# Mutating a minibinder against a DUF4402 domain-containing protein

The target is a DUF4402 domain-containing protein from Sphingomonadaceae.

Target sequence, possibly a single domain: MRAMPAMAAIAVSLFPLPGQLALADTRKSAPIVEAATDISFGMVAATSSGGTITLTPSGVMRCSAGLQCLGGERTGLFYVTGPKDYMVGILLTPAQLTTARGDAMLAIPKASQSTMVLNPGKRKNQFSVGGTLTLSAAQPEGAYIGSYEVMVEYF

Starting binder: MSARVERDPDGSRIRIDFDRPKRLVLLDDDPEELLNDPEAMRRARERAAEYEREIEEAWRRRQ

Co-folded model of the target and the binder:
Amino acid sequence: MRAMPAMAAIAVSLFPLPGQLALADTRKSAPIVEAATDISFGMVAATSSGGTITLTPSGVMRCSAGLQCLGGERTGLFYVTGPKDYMVGILLTPAQLTTARGDAMLAIPKASQSTMVLNPGKRKNQFSVGGTLTLSAAQPEGAYIGSYEVMVEYF
Amino acid sequence: MSARVERDPDGSRIRIDFDRPKRLVLLDDDPEELLNDPEAMRRARERAAEYEREIEEAWRRRQ
Repeated sequence: MRAMPAMAAIAVSLFPLPGQLALADTRKSAPIVEAATDISFGMVAATSSGGTITLTPSGVMRCSAGLQCLGGERTGLFYVTGPKDYMVGILLTPAQLTTARGDAMLAIPKASQSTMVLNPGKRKNQFSVGGTLTLSAAQPEGAYIGSYEVMVEYF
Repeated sequence: MSARVERDPDGSRIRIDFDRPKRLVLLDDDPEELLNDPEAMRRARERAAEYEREIEEAWRRRQ
């Protein structure tokens, strides 16, 4: 191990034939997920009524009664890299959007698909993310931001 | 992009945390007034632009 050239290194003695070693490391090698764009719900005007704001994964923006969508929305976009024909699951977690003052609203993300069969192309394994925001009555105006978690795993 | 990689014992799963902002600019304006008064809409968009700068600054500080 310390004498790697003369002895099997950590990776070598437990290291089967090249294909077996790569398979073992590849079996532990999870899919690679890359984020290309941030999700934005854009700009919305509201009075005191509250409601919901929905951005579909396909890019359709909806404001419930009493709200007015004013544009600027954008879905999140992600790429997945992994072996051809493998299947992955996609899971997102709810998040809170907050202003600097601590005003908050719940954001429930939604992906364009919950599973994906991987292709060898660089951009052929993509999914988009939208979501739904729930506004309370008298939701304070401001800049709301939050973070979210994306999990992609082989079946 | 900020990501945390959590490896399964068998290596079949990674969870990647993205520290990417979900964001919204919320304006406390009457939607009907905005739709019917171009000056009200202009002022609202100026206010929204200020908020967009706020979001971008906040994100930059987290980098």

All structures and binding changes here are computed predictions, not measurements.

## A to W at position 58

The binder's A58, on its second helix, has no consistent contact with the target. Changing it to W probably improves binding, and this mutant becomes the incumbent.

W58 reaches the target's A100 and I145, while binder I55 picks up target T99 and A100. The large ring likely covers a nonpolar patch that a methyl group cannot reach.

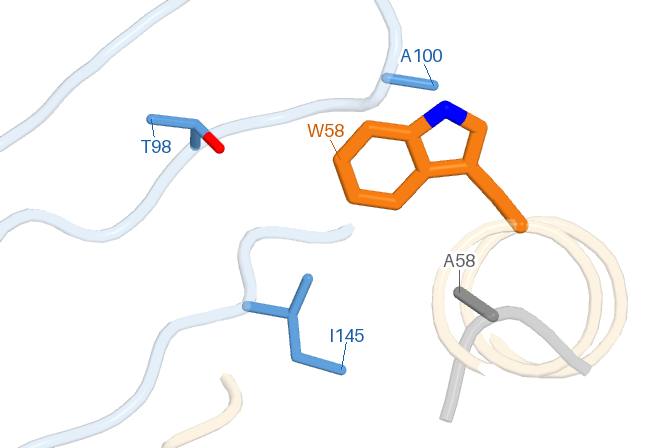
A to W at position 58, with the old side chain gray, the new one orange, and target T98, A100 and I145 blue. The close-ups each come from a single predicted structure, whose polar contacts are dashed; the discussion ignores those that don't recur across predictions.

## R to Q at position 20

On the binder's second strand, R20 lies against target A35 and forms a salt bridge with target D38. The Q mutant should bind about as well as the incumbent, so it is not kept.

Q20 loses the salt bridge but still touches D38 and adds target Y148. Either the charge pair contributes little or the new packing makes up for it.

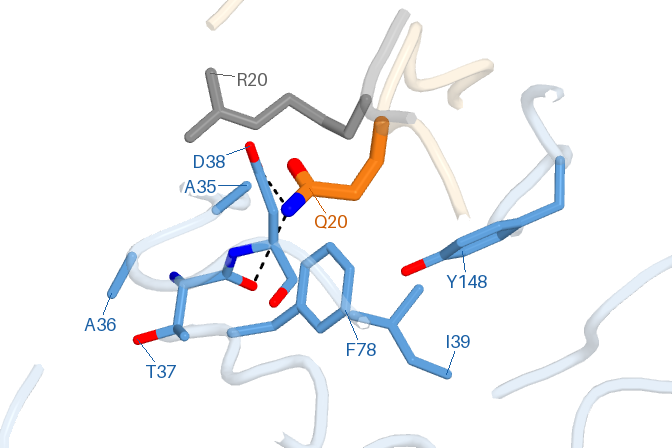
R to Q at position 20, near target A35, D38, F78 and Y148.

## L to M at position 26

Further along that strand, L26 sits among target V44, L135, Q139 and Y144. Versus the incumbent, the M variant is probably the weaker binder, and L26 stays.

M26 preserves the backbone hydrogen bond to target G142, but trades V44 and L135 for target A46. Branched leucine seems to fill this hydrophobic pocket better than the slimmer, more flexible methionine.

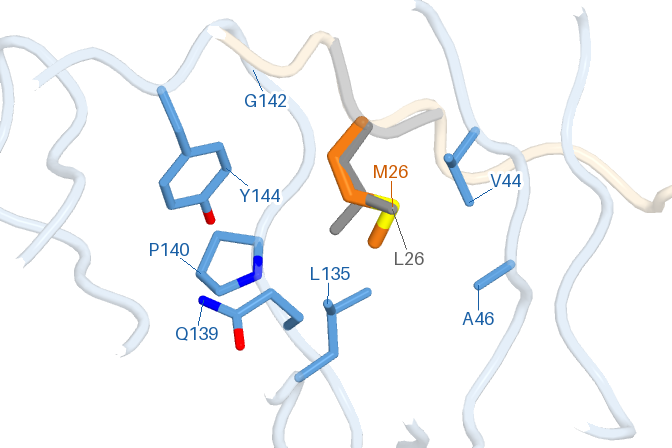
L to M at position 26, among target V44, A46, L135, Q139 and Y144.

## L to A at position 35

L35, on the binder's first helix, rests against target Q68. The predicted effect of changing it to A is a decrease in binding, so the change is dropped.

Alanine makes no lasting contact, and some packing around target T99, A100 and I145 disappears too. Leucine may help seat the binder's helices against the target.

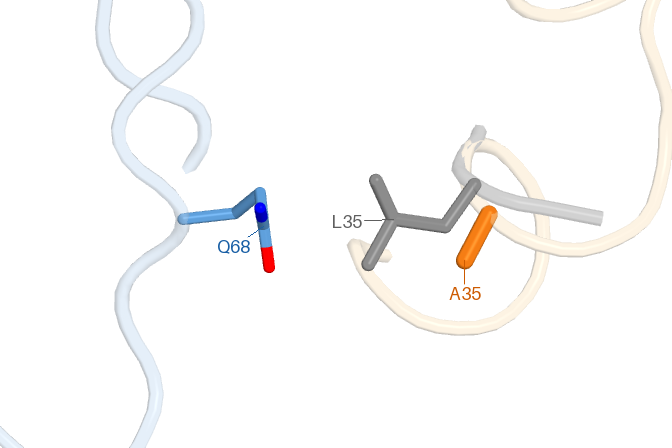
L to A at position 35, beside target Q68.

## L to Y at position 35

The same leucine, with its contact to target Q68, now becomes Y. The modelled association seems to deteriorate sharply, and the incumbent stands.

The mutant cannot be placed reliably on the target, so there are no new contacts to interpret. Together with the alanine result, this suggests a need for a medium-sized aliphatic side chain.

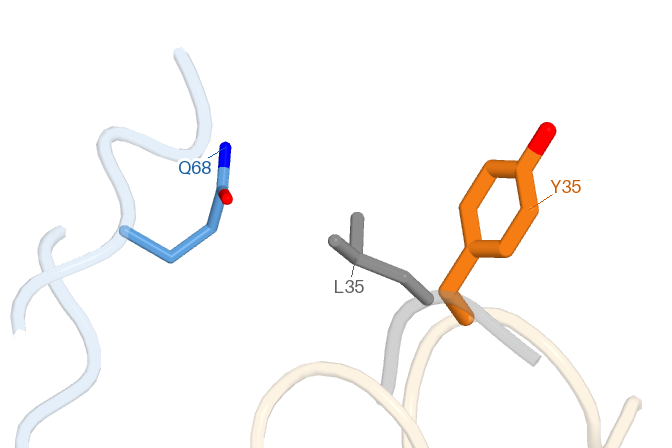
L to Y at position 35, overlaid on the earlier design's pose beside target Q68.

## R to P at position 47

R47, on the binder's second helix, forms a salt bridge with target E141. Changing it to P probably impairs binding severely, so R47 is retained.

No trustworthy binding arrangement emerges. Proline removes the charge, but it also lacks the backbone NH that a helix needs. Damage to the fold is plausible, so this mutant cannot tell us what the salt bridge alone is worth.

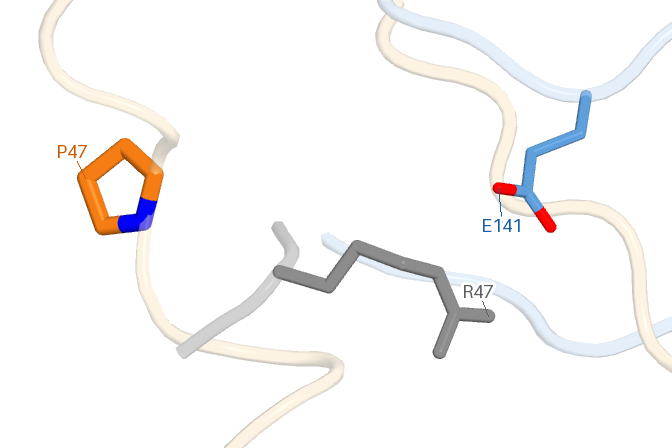
R to P at position 47, overlaid on the earlier design's pose beside target E141.

## F to A at position 18

The binder's strand residue F18 touches target V33, E34, A35, F78 and V150. The A mutant should bind much as the incumbent does, and it is not carried forward.

A18 holds none of that packing, and binder I14 loses its backbone hydrogen bond to target V152. The contacts do not explain why these losses cost so little.

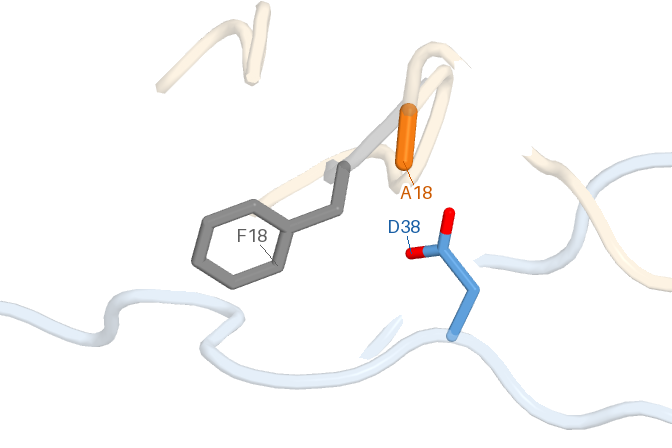
F to A at position 18, with the old binder overlaid on the new pose near target D38.

## D to R at position 17

D17, on the binder's second strand, puts its acidic side chain against the target's acidic E149. Versus the incumbent, the R variant is probably the stronger binder. It takes over, carrying both R17 and W58.

R17 forms a salt bridge with E149 and lies against target M151. Binder R4 also pairs with E149, while binder R15 lets go of it. Replacing repulsion with attraction is the likely benefit. The backbone of binder I14 also switches from target V152 to Y154, so a shift in strand pairing may contribute.

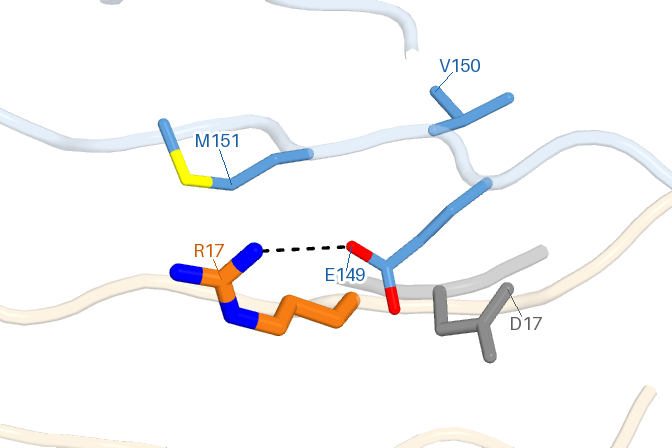
D to R at position 17, with the old binder overlaid on the new pose near target E149, V150 and M151.

## F to L at position 18

In the new incumbent, F18 contacts target V33, F78 and V150. For the change to L, the predicted difference in binding is essentially none, and F18 stays.

L18 keeps the packing with V33 and a backbone hydrogen bond to V150, while binder I16 gains target V33 and V152. That neighbor may compensate, although the earlier alanine mutant also suggests that the ring is dispensable.

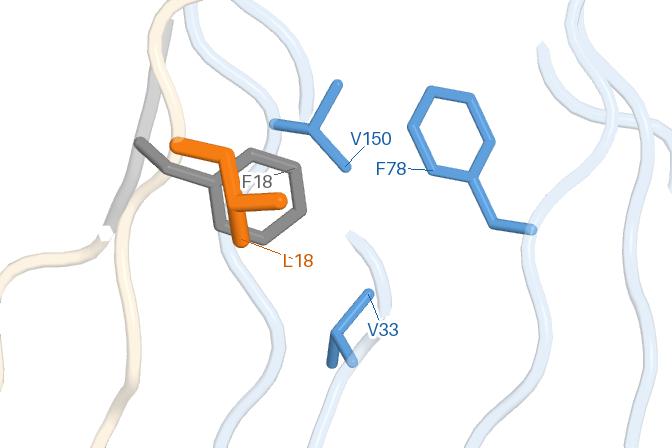
F to L at position 18, facing target V33, F78 and V150.

## R to W at position 20

Binder R20 now touches target A35, F78 and Y148, besides pairing with target D38. With W in its place, the predicted association seems to weaken, so the change is discarded.

W20 keeps that packing and adds a hydrogen bond to the backbone of target T37, but the salt bridge goes, as does binder P31's contact with target T47. Glutamine loses the charge without penalty, so the rigid ring's bulk is the likelier problem. Extra contacts need not mean a better fit.

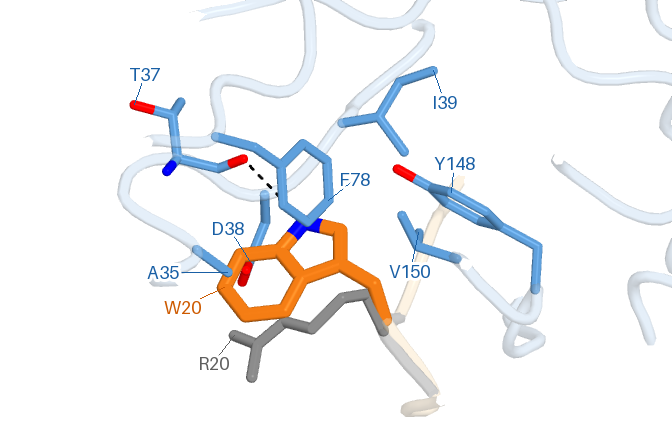
R to W at position 20, among target A35, T37, D38, F78 and Y148.

## I to Y at position 55

I55, on the binder's second helix, covers target A143 and I145. Changing it to Y probably impairs binding greatly, and the incumbent remains.

Y55 touches I145 but loses A143, and binder P31 again leaves target T47. Tyrosine may be too long for the space between helix and target, disturbing how the binder sits.

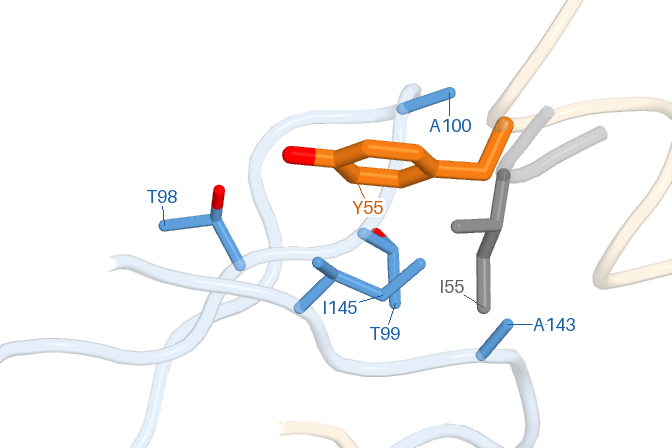
I to Y at position 55, with the old binder overlaid on the new pose near target T99, A100, A143 and I145.

## I to V at position 16

Binder I16 engages the target through a backbone hydrogen bond to V152. The V mutant should bind about as avidly as the incumbent, which stays in place.

V16 keeps that bond and touches target P31. Both side chains are beta-branched and suit a strand, which likely makes them interchangeable here.

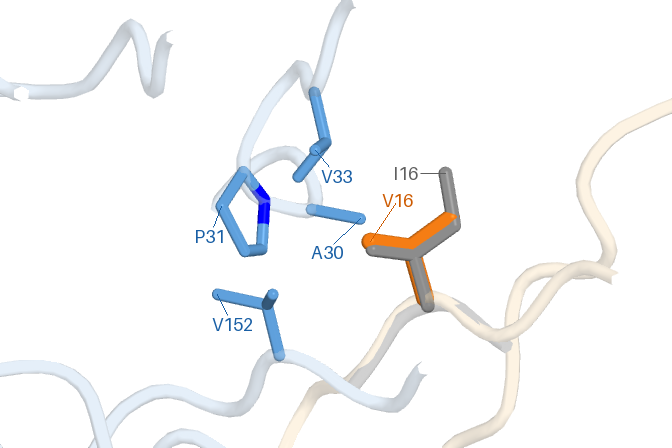
I to V at position 16, near target A30, P31, V33 and V152.

## K to I at position 22

The binder's strand residue K22 points toward target L97, A107 and Y148. Versus the incumbent, the I variant is probably the tighter binder, so I22 is carried forward with R17 and W58.

I22 keeps L97, Y148 and the backbone hydrogen bond to target G146. It gives up A107 but gains packing with target I39, F41, G146 and S147. This largely hydrophobic site likely prefers isoleucine because it fills the space without burying a charge.

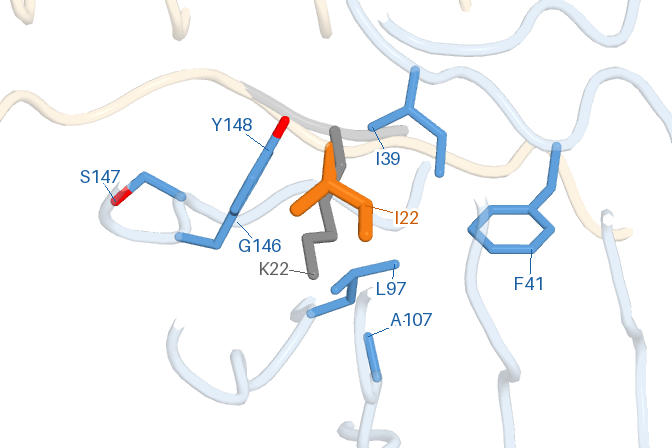
K to I at position 22, among target I39, F41, L97, A107 and Y148.

## D to G at position 28

D28, in a binder loop, hydrogen-bonds through its backbone to target E141 while holding its own negative charge close by. The computed change in binding with G is negligible, and D28 stays.

G28 retains the hydrogen bond and sheds both the like-charge contact and the side-chain packing. Any relief from repulsion may be offset by lost packing or a floppier loop.

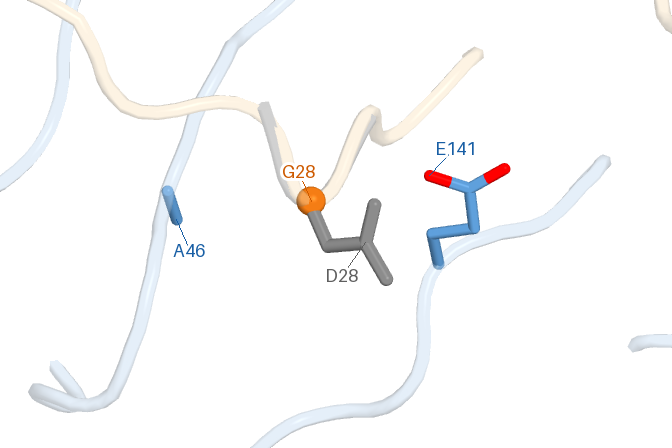
D to G at position 28, near target A46 and E141.

## D to L at position 19

Binder D19 is another strand aspartate close to target E149. With L here, the predicted association seems to hold steady, leaving the incumbent unchanged.

L19 lies against target S147 and E149. Removing a nearby negative charge is apparently not enough at this position, and leucine offers no salt bridge like that of binder R17.

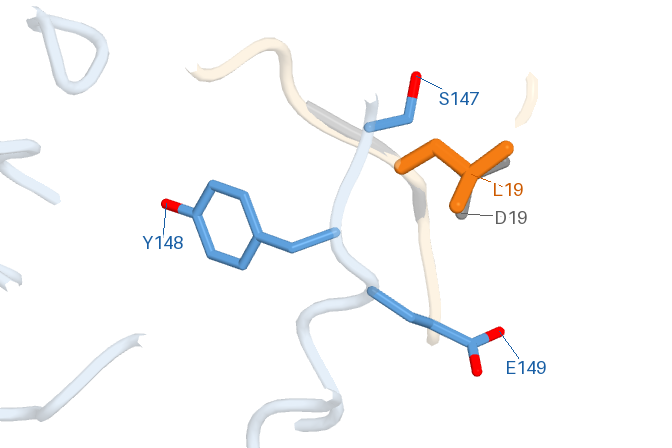
D to L at position 19, beside target S147, Y148 and E149.

## W to A at position 58

Binder W58 now rests on target I145 and G146, and this change restores the starting alanine. It probably makes no real difference to binding, so the incumbent keeps W58.

A58 only grazes I145, but binder W59 gains target I145 and S147, and binder E54 reaches target A143. These neighbors may cover for the missing ring. Its early benefit may also matter less once R17 and I22 are present.

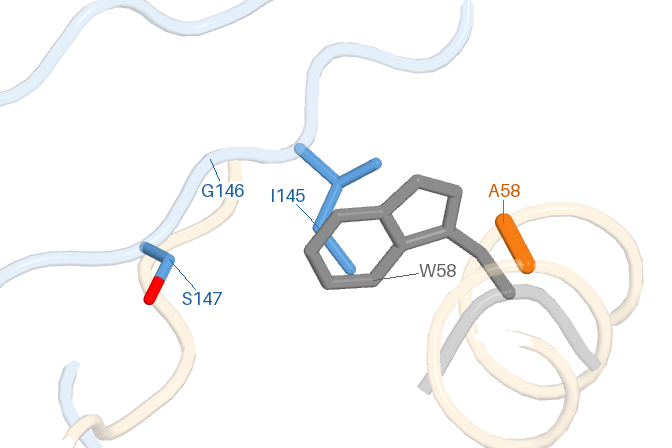
W to A at position 58, beside target I145, G146 and S147.

## R to Q at position 20, with R17 and I22 present

Binder R20 still contacts target A35, F78 and Y148 and pairs with target D38. In this background, the Q mutant should bind roughly as the incumbent does, and R20 is kept.

Q20 loses A35 and the salt bridge, but touches target F78, Y148 and V150 and preserves the backbone hydrogen bond to Y148. The charge therefore looks optional in both backgrounds.

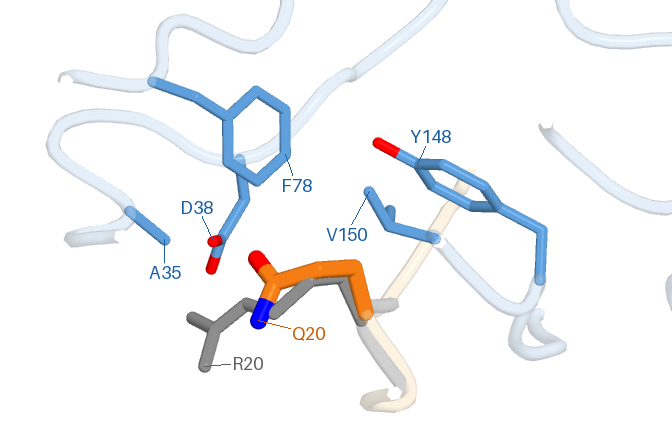
R to Q at position 20, among target A35, D38, F78, Y148 and V150.

## The resulting design

The best design combines A to W at position 58, D to R at position 17 and K to I at position 22. It is predicted to bind far better than the start, with a confidently modelled interface.

Final binder: MSARVERDPDGSRIRIRFDRPIRLVLLDDDPEELLNDPEAMRRARERAAEYEREIEEWWRRRQ

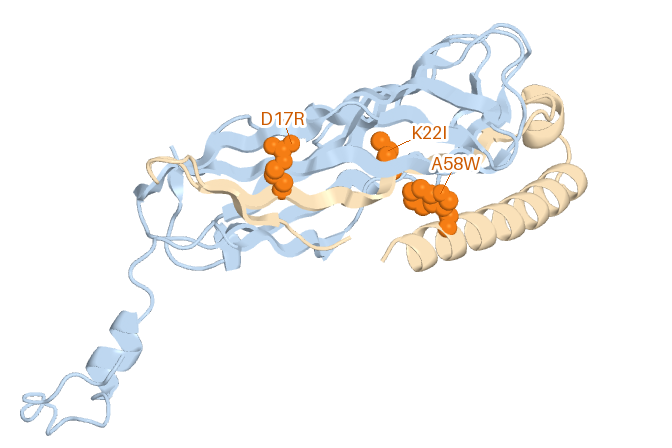
The final complex, with the target pale blue, the binder pale orange and the changed side chains as orange spheres.

## What this target wants from a binder

The predictions favor a long binder strand that pairs its backbone with the target's G142 to Y154 stretch and, on its other side, with target F41 to A46. Along that strand, they favor arginine at position 17 opposite target E149, isoleucine over lysine at 22, and leucine over methionine at 26. Binder L24 also sits in a hydrophobic pocket, though no mutant tests it.

On the binder's helices, the predictions favor leucine at 35 against target Q68 and isoleucine at 55 over target A143 and I145. Tryptophan at 58 helps the starting design but looks dispensable later. Binder positions 16, 18, 19 and 28 tolerate the changes tried, and position 20 accepts flexible, polar R or Q.

The modelled results argue against tyrosine at 35 or 55, tryptophan at 20, trimming position 35 to alanine, and proline within the helix at 47.